The target is a glyoxalase superfamily protein from Pseudomonas veronii.

Target sequence: MTTIETLKSQAKRLRTHLSANNIPLSHSQTLEAVAVMHGHRDWNTVSAMSKVAALQQEREPLMVYVTPDTSADELRGDVENLLRRAPMVIRFRLDTRITFEQARFARSVATEVEHVGVKVEFDSPL

Starting nanobody, numbered sequentially along the chain: EVQLVESGGGLVQAGGSLRLSCVASGIILSDSAMAWYRQPPGNERDWVATIRRSSAKYADSVKGRFTVSRDNAKNTLYLQMNSLEPEDTATYYCWDQSNQIWGQGTLVTVSS

A model of the two together, with the target as the first chain:
Amino acid sequence: MTTIETLKSQAKRLRTHLSANNIPLSHSQTLEAVAVMHGHRDWNTVSAMSKVAALQQEREPLMVYVTPDTSADELRGDVENLLRRAPMVIRFRLDTRITFEQARFARSVATEVEHVGVKVEFDSPL
Amino acid sequence: EVQLVESGGGLVQAGGSLRLSCVASGIILSDSAMAWYRQPPGNERDWVATIRRSSAKYADSVKGRFTVSRDNAKNTLYLQMNSLEPEDTATYYCWDQSNQIWGQGTLVTVSS
Repeated sequence: MTTIETLKSQAKRLRTHLSANNIPLSHSQTLEAVAVMHGHRDWNTVSAMSKVAALQQEREPLMVYVTPDTSADELRGDVENLLRRAPMVIRFRLDTRITFEQARFARSVATEVEHVGVKVEFDSPL
Repeated sequence: EVQLVESGGGLVQAGGSLRLSCVASGIILSDSAMAWYRQPPGNERDWVATIRRSSAKYADSVKGRFTVSRDNAKNTLYLQMNSLEPEDTATYYCWDQSNQIWGQGTLVTVSS
């Protein structure tokens, strides 16, 4: 499902283009056009569907895979990106081939995640 | 419809090559980690390669034989597989870390 933020971004770009060519549409009109282009009845339908999808995502664990050659900076960046989604749970899956050092910094990052109030799980078979 | 769709799998003789594609629809491929995983028959999904922006990383078993790349114009992630071995037989999946979505998989069979 295309995210509501993606659709909003499309509407903004469309409106900017149309305005530059002296075809002024309101923001609301542009949102309705984008909704119809994606096969939805109207923007209210998109908003309702996005609200349901967001609630589902907030309940489901978000996955972080720590693979061989994942650096500490890369892992922190991946986790930081996921934390912006306000998850309830982040689940780490550590590849069996990672080094002890990688496992240590993954657990350190997991502790940082718990510090900000997000539950951490480690996926089996770790 | 939001999805990742893999294609390009098939039957190939050992030593041969295949190029897999992962086409994103309904989303724009992100700057975050995009990855290829594979699942050999009867086994768990196993990491193959990851690409973050311009940096690519590979499992030891595929280094030097496989290349991951991204074409933003086509919203597509690629896996070029050379010097294929029977041990590379698996269903190959792409994974988008930012959007938390798997593709449906494409089967690669390497015969001796």

All structures and outcomes here are model predictions, and none has been checked by experiment.

## Variant 1: S55A + A59W + N99S

S55A + A59W + N99S is predicted to favor binding over the starting design. In CDR2, the small A59 only grazes the target's R97, while tryptophan offers a broad ring that rests against both P68 and R97. Position 55 gives up a faint contact with target E74, and position 99 in CDR3 stays marginal.

Elsewhere, the binder's Q97 moves its hydrogen bond from the backbone of target M63 to that of D78, and packs against D78. Framework D46 loses its salt bridge to target R97 but escapes the like charge of target D95. The tryptophan is a plausible source of the gain, though no variant isolates it. All three substitutions carry forward, making this design the incumbent.

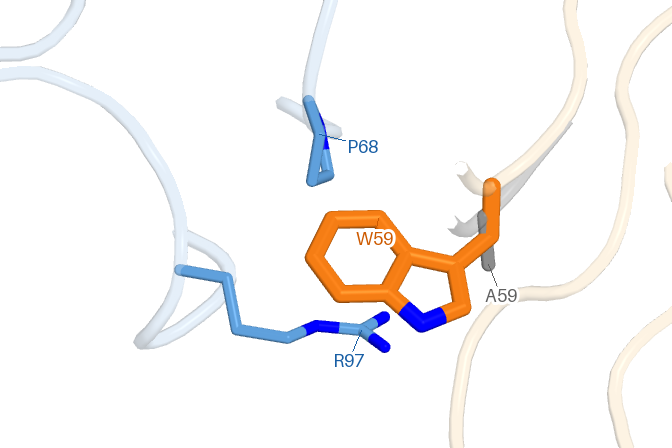
A59W beside target P68 and R97, with the old side chain in gray, the new one in orange and target residues in blue. Dashes in these pictures mark polar contacts in a single prediction; only those that persist from model to model count as bonds in the text.

## Variant 2: Q97A

With Q97A on the binder, predicted binding falls far below the incumbent's. This CDR3 glutamine lies against D78 and L82 on a target helix and hydrogen-bonds to the D78 backbone. The alanine variant has no reliable pose, probably because a methyl group supplies neither the reach nor the amide. Q97 stays.

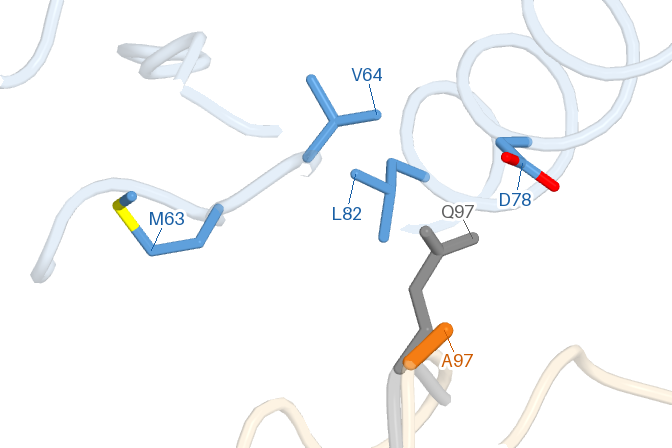
Q97A overlaid on the earlier pose, with target M63, V64, D78 and L82.

## Variant 3: S98L

If the binder takes on S98L, the complex is expected to form more readily. Serine at this CDR3 position hydrogen-bonds through its backbone to target R85. Leucine keeps that bond and adds packing against N81 on the same helix: even a polar residue offers surface for a nonpolar side chain to cover. That fit seems to outweigh the loss of the hydrogen bond from the binder's Q97 to target D78. S98L joins the incumbent.

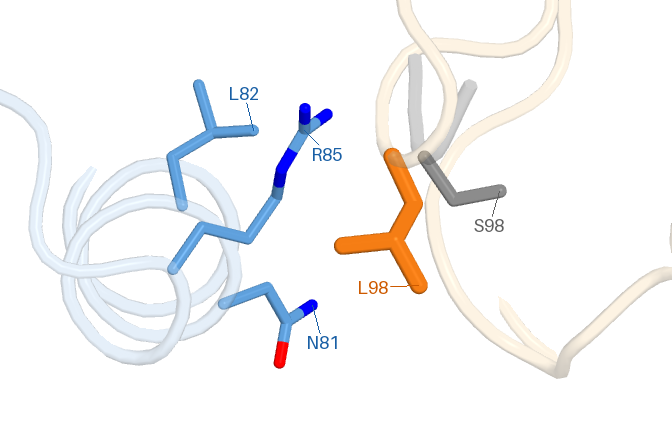
S98L with target N81, L82 and R85.

## Variant 4: L98T

For L98T, the model predicts severely impaired binding. The backbone bond to target R85 survives, but threonine does not pack against N81, and the binder's Q97 loses touch with target L82. Framework D60 moves away from the like charge of target D69, which is evidently no compensation. Threonine branches right beside the backbone and may unsettle the loop as well as falling short of N81. L98 stays.

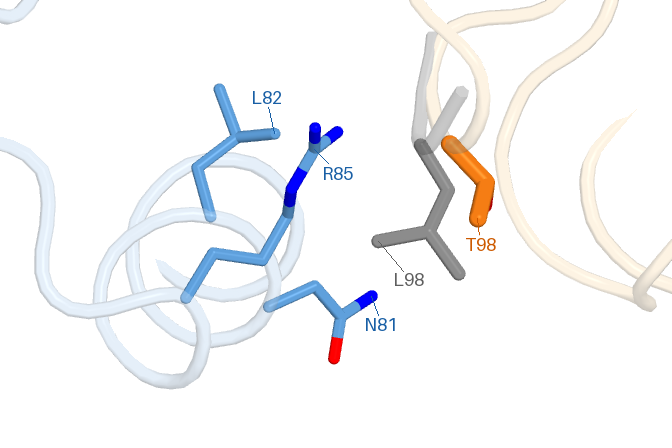
L98T with target N81, L82 and R85.

## Variant 5: R52T

In predicted binding, the R52T variant is greatly impaired. R52, in CDR2, lies against target E74 and forms salt bridges with E74 and D78, acidic residues one helical turn apart. Threonine is short and neutral, so it presumably cannot serve this patch, and the model finds no dependable pose. The arginine is kept.

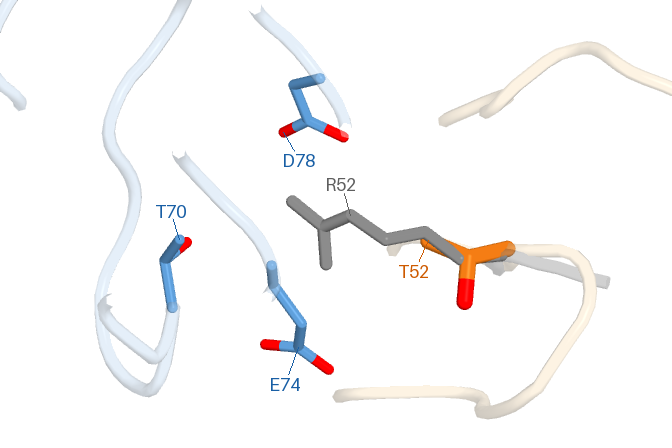
R52T overlaid on the earlier pose, with target T70, E74 and D78.

## Variant 6: S32T + R52G + L98M

S32T + R52G + L98M is computed to be strongly unfavorable. In the incumbent, S32 in CDR1 just brushes target N81, L98 packs against it, and R52 pairs with the acidic patch. No convincing complex emerges. Removing the arginine side chain could be enough, given R52T, so this says little about T32 or M98. None of the three is adopted.

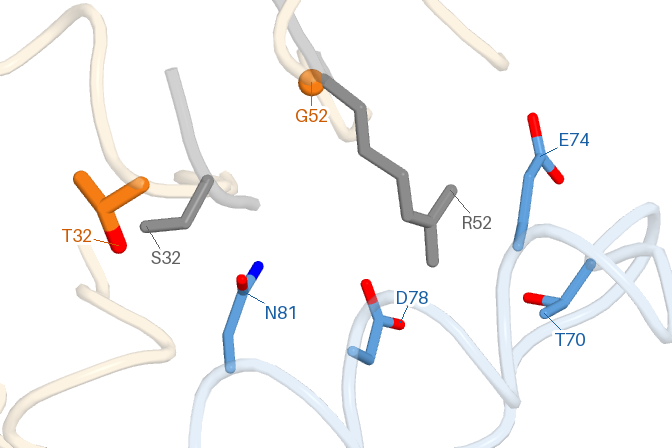
R52G and S32T overlaid on the earlier pose, with target T70, E74, D78 and N81.

## Variant 7: Q97R

Q97R puts predicted binding far below the incumbent's. Arginine might look like a natural partner for target D78, but the glutamine it replaces packs against both D78 and the nonpolar L82, and the variant has no trustworthy pose. With alanine also disfavored, the site seems to suit a medium-length, neutral side chain. Q97 remains.

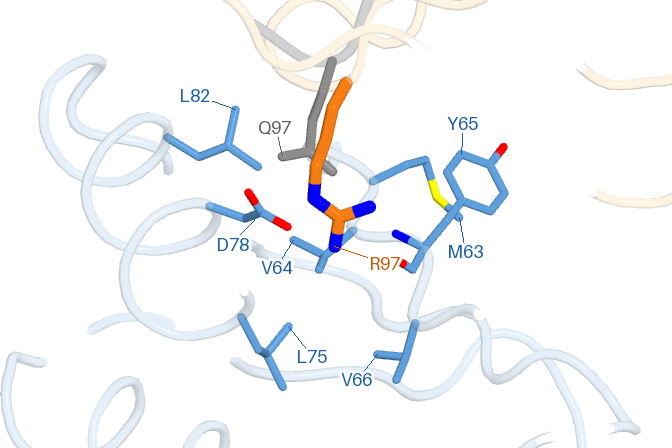
Q97R overlaid on the earlier pose, with target M63, V64, Y65, V66, L75, D78 and L82.

## Variant 8: K57H + W59Y + Q100D

With K57H + W59Y + Q100D, the complex is expected to form much less readily. K57 in CDR2 makes a salt bridge with target E74 and a hydrogen bond to the D69 backbone. W59 covers target P68 and R97. Q100 in CDR3 packs along the target strand at L62 and M63 and hydrogen-bonds to the M63 backbone.

The replacements offer a mostly neutral histidine, a smaller ring and a negative charge beside nonpolar residues. Any of these could hurt, and no clear pose is available to tell them apart. The incumbent stands.

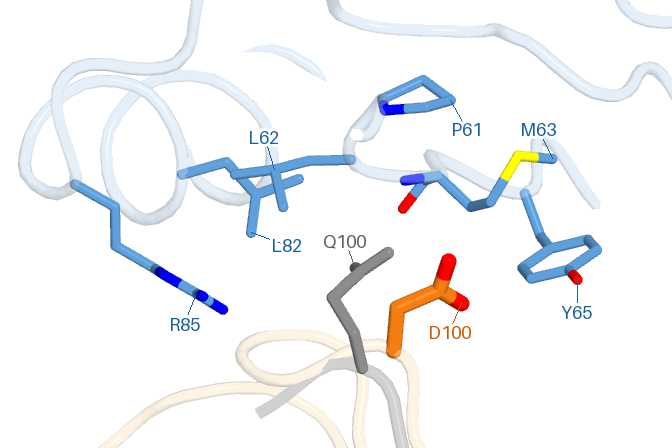
Q100D overlaid on the earlier pose, with target P61, L62, M63, Y65, L82 and R85.

## Variant 9: S32L

The model's verdict on S32L is weaker binding. Leucine turns a glancing CDR1 contact with target N81 into real packing, but the binder's L98 loses its own contact with N81. The two leucines appear to compete for the same surface, so the new contact comes at the price of a useful one. S32 stays.

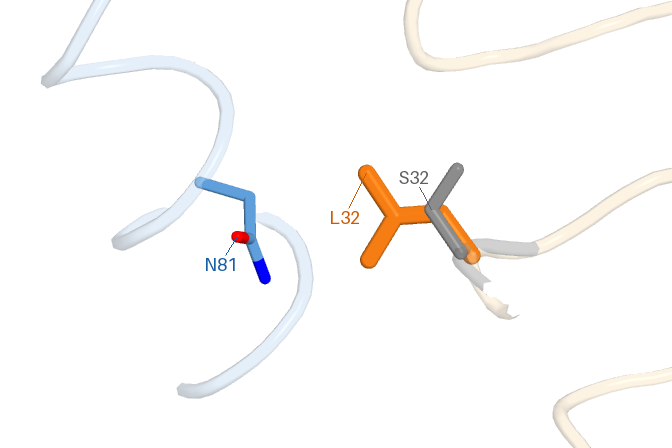
S32L with target N81.

## Variant 10: R52K

As far as predicted binding goes, the R52K variant is badly impaired. Lysine keeps the positive charge facing target E74 and D78, yet the model cannot place the binder with confidence. Charge alone therefore seems insufficient. Arginine's longer reach and broad, flat guanidinium group may be what lets it engage both carboxylates. R52 is retained.

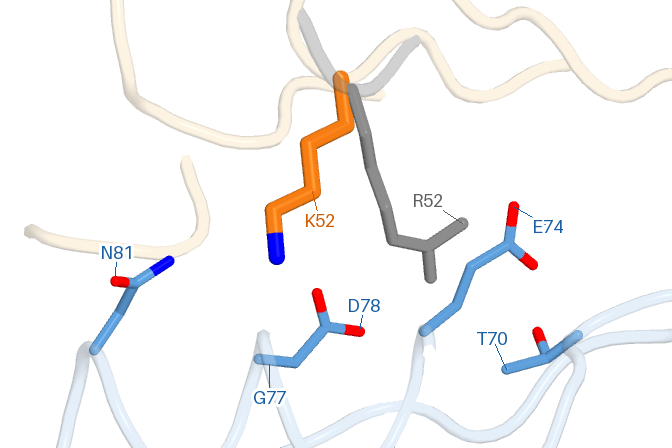
R52K overlaid on the earlier pose, with target T70, E74, G77, D78 and N81.

## Variant 11: L98D

L98D is predicted to be highly unfavorable. Aspartate could in principle pair with the nearby target R85, but the incumbent holds that residue through its backbone and uses the leucine side chain to cover N81. A short, charged group is probably a poor substitute, and no stable pose is found. Leucine stays.

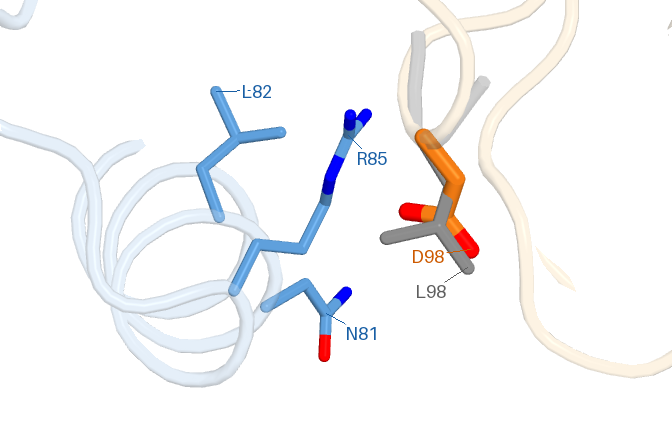
L98D overlaid on the earlier pose, with target N81, L82 and R85.

## Variant 12: L98R

With L98R on the binder, modelled binding drops sharply against the incumbent. Arginine is long enough to reach target N81, but it brings a positive charge near R85, and again there is no credible pose. Since both charges fare poorly, the simplest reading is that this position prefers an uncharged side chain. The incumbent is unchanged.

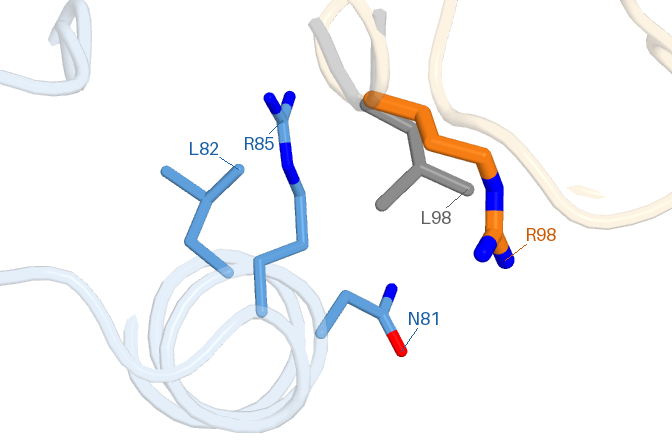
L98R overlaid on the earlier pose, with target N81, L82 and R85.

## Variant 13: K57N + W59Q + Q100V

If the binder undergoes K57N + W59Q + Q100V, the complex is predicted to form far less readily. Asparagine lacks the charge that pairs with target E74, and glutamine has no ring to lay against target P68 and R97. Valine might suit the nonpolar L62 and M63, but it has no amide for hydrogen bonding. The pose is unresolved and the individual costs are unknown. All three are set aside.

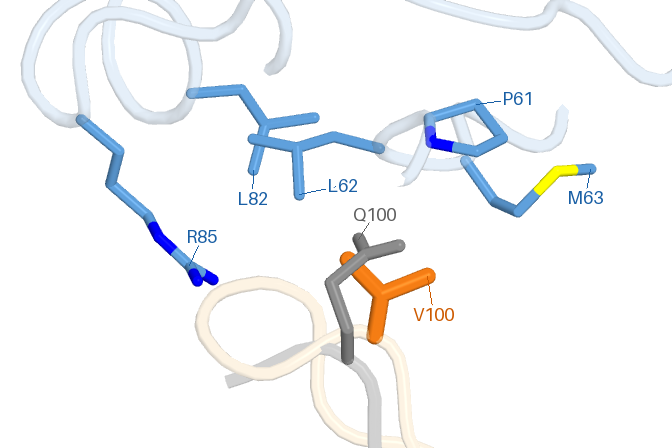
Q100V overlaid on the earlier pose, with target P61, L62, M63, L82 and R85.

## Variant 14: L98G

For L98G, the model gives impaired binding. Glycine keeps the backbone bond to target R85 but has nothing to pack against N81. The binder's Q97 regains its hydrogen bond to the target D78 backbone, and framework W102 gains one to target Y65, without making up the difference.

The penalty is milder than with threonine, aspartate or arginine, suggesting that an ill-suited side chain here costs more than an absent one. L98 stays.

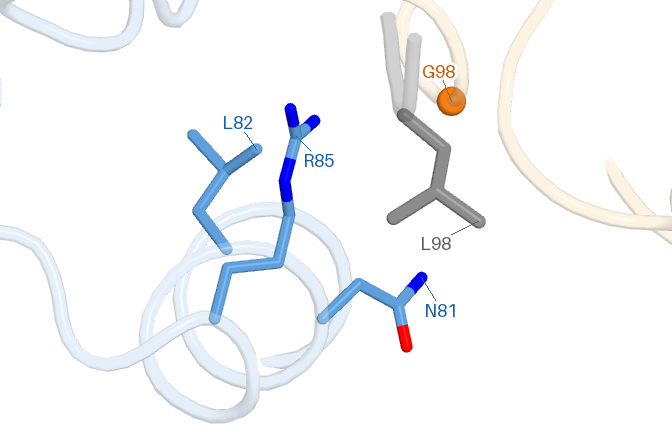
L98G with target N81, L82 and R85.

## Variant 15: R52Q + K57R + W95F

Predicted binding for the R52Q + K57R + W95F variant is heavily impaired. Glutamine removes the charge facing target E74 and D78, while arginine at 57 preserves the one near E74. Phenylalanine shrinks the CDR3 ring that lies on target M63 and Y65. No reliable pose results. Earlier variants make the loss of R52 a likely cause, though the other two may contribute. The incumbent holds.

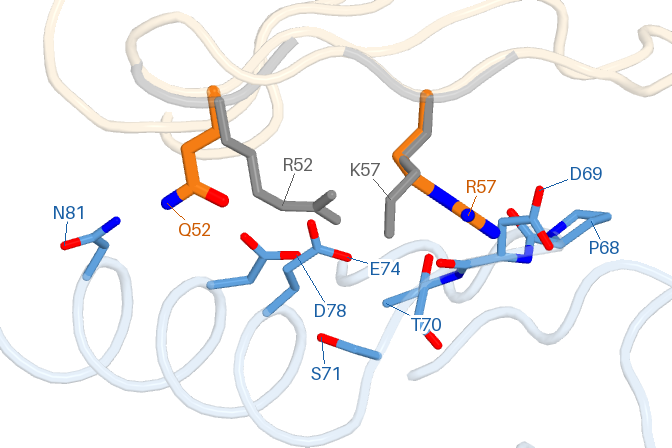
R52Q and K57R overlaid on the earlier pose, with target P68, D69, T70, S71, E74, D78 and N81.

## Variant 16: R52H + Y58L + L98Y

R52H + Y58L + L98Y comes out as very unfavorable in the prediction. Histidine is shorter and far less basic than the arginine that bridges target E74 and D78. Y58 in CDR2 only skims target D69, and tyrosine at 98 would put a bulky ring where leucine fits against N81. The binder has no well-defined pose, and replacing R52 again obscures the other effects. Nothing carries forward.

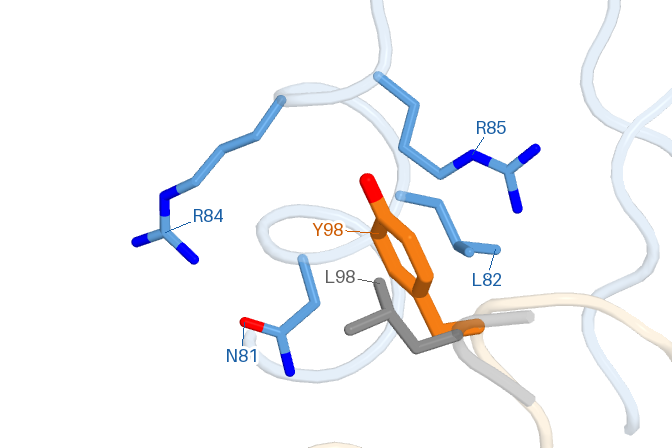
L98Y overlaid on the earlier pose, with target N81, L82, R84 and R85.

## Variant 17: K57R + Y58L + W95Y

K57R + Y58L + W95Y leaves predicted binding far below the incumbent's. R57 keeps the salt bridge to target E74 and packs against D69, but lacks lysine's hydrogen bond to the D69 backbone. L58 makes no lasting contact, and Y95 holds on to target Y65 while losing M63.

Further away, the binder's W59 comes off target P68, and framework K63 loses its salt bridge to target D69. The binder's Q97 gains a hydrogen bond to the target M63 backbone and its D60 moves clear of D69, but the net effect looks like a looser grip on the target loop. No single substitution can be blamed, and none is kept.

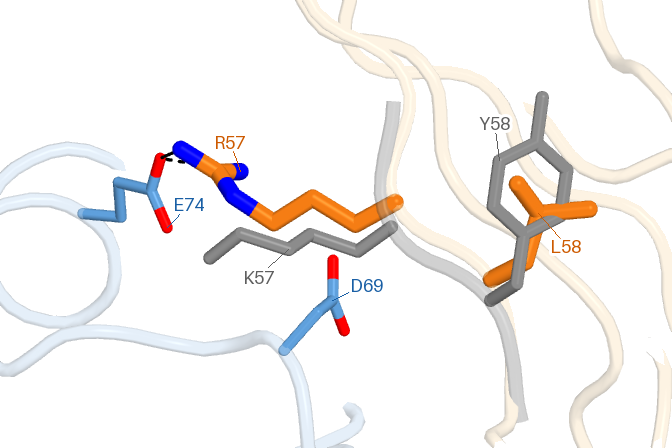
K57R and Y58L with target D69 and E74, the old binder overlaid on the new pose.

## The resulting design

The best design is variant 3, carrying S55A + A59W + S98L + N99S. It is predicted to bind far better than the starting nanobody, with a confidently modelled interface.

Final sequence: EVQLVESGGGLVQAGGSLRLSCVASGIILSDSAMAWYRQPPGNERDWVATIRRSAAKYWDSVKGRFTVSRDNAKNTLYLQMNSLEPEDTATYYCWDQLSQIWGQGTLVTVSS

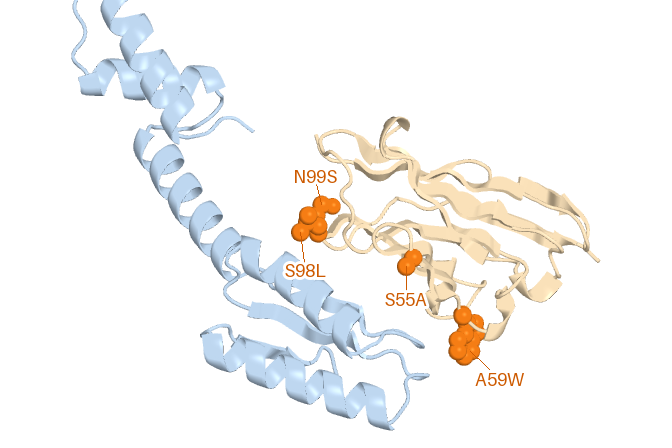
The final complex, with the target in pale blue, the binder in pale orange and side chains that differ from the start as orange spheres.

## What this target wants

On the target helix, the predictions favor three binder residues: arginine at 52 to bridge E74 and D78, glutamine at 97 to fit against D78 and L82, and leucine at 98 to cover N81 while its backbone bonds to R85. Single substitutions support each choice.

Along the target strand, the modelled interface uses aromatic rings and an amide: the binder's W95 lies on M63 and Y65, W102 on Y65, and Q100 on L62 and M63. At the adjoining loop, the binder's W47 and W59 cover T67 and P68 between them and also contact target R97, while its lysines K57 and K63 engage D69, with K57 also pairing with E74. These preferences are less certain, because the positions changed only in combination or not at all.

The predictions argue against replacing the binder's R52, even with lysine, and against alanine or arginine at 97. They also disfavor a charge, threonine or glycine at 98, and a leucine at 32 that competes for target N81.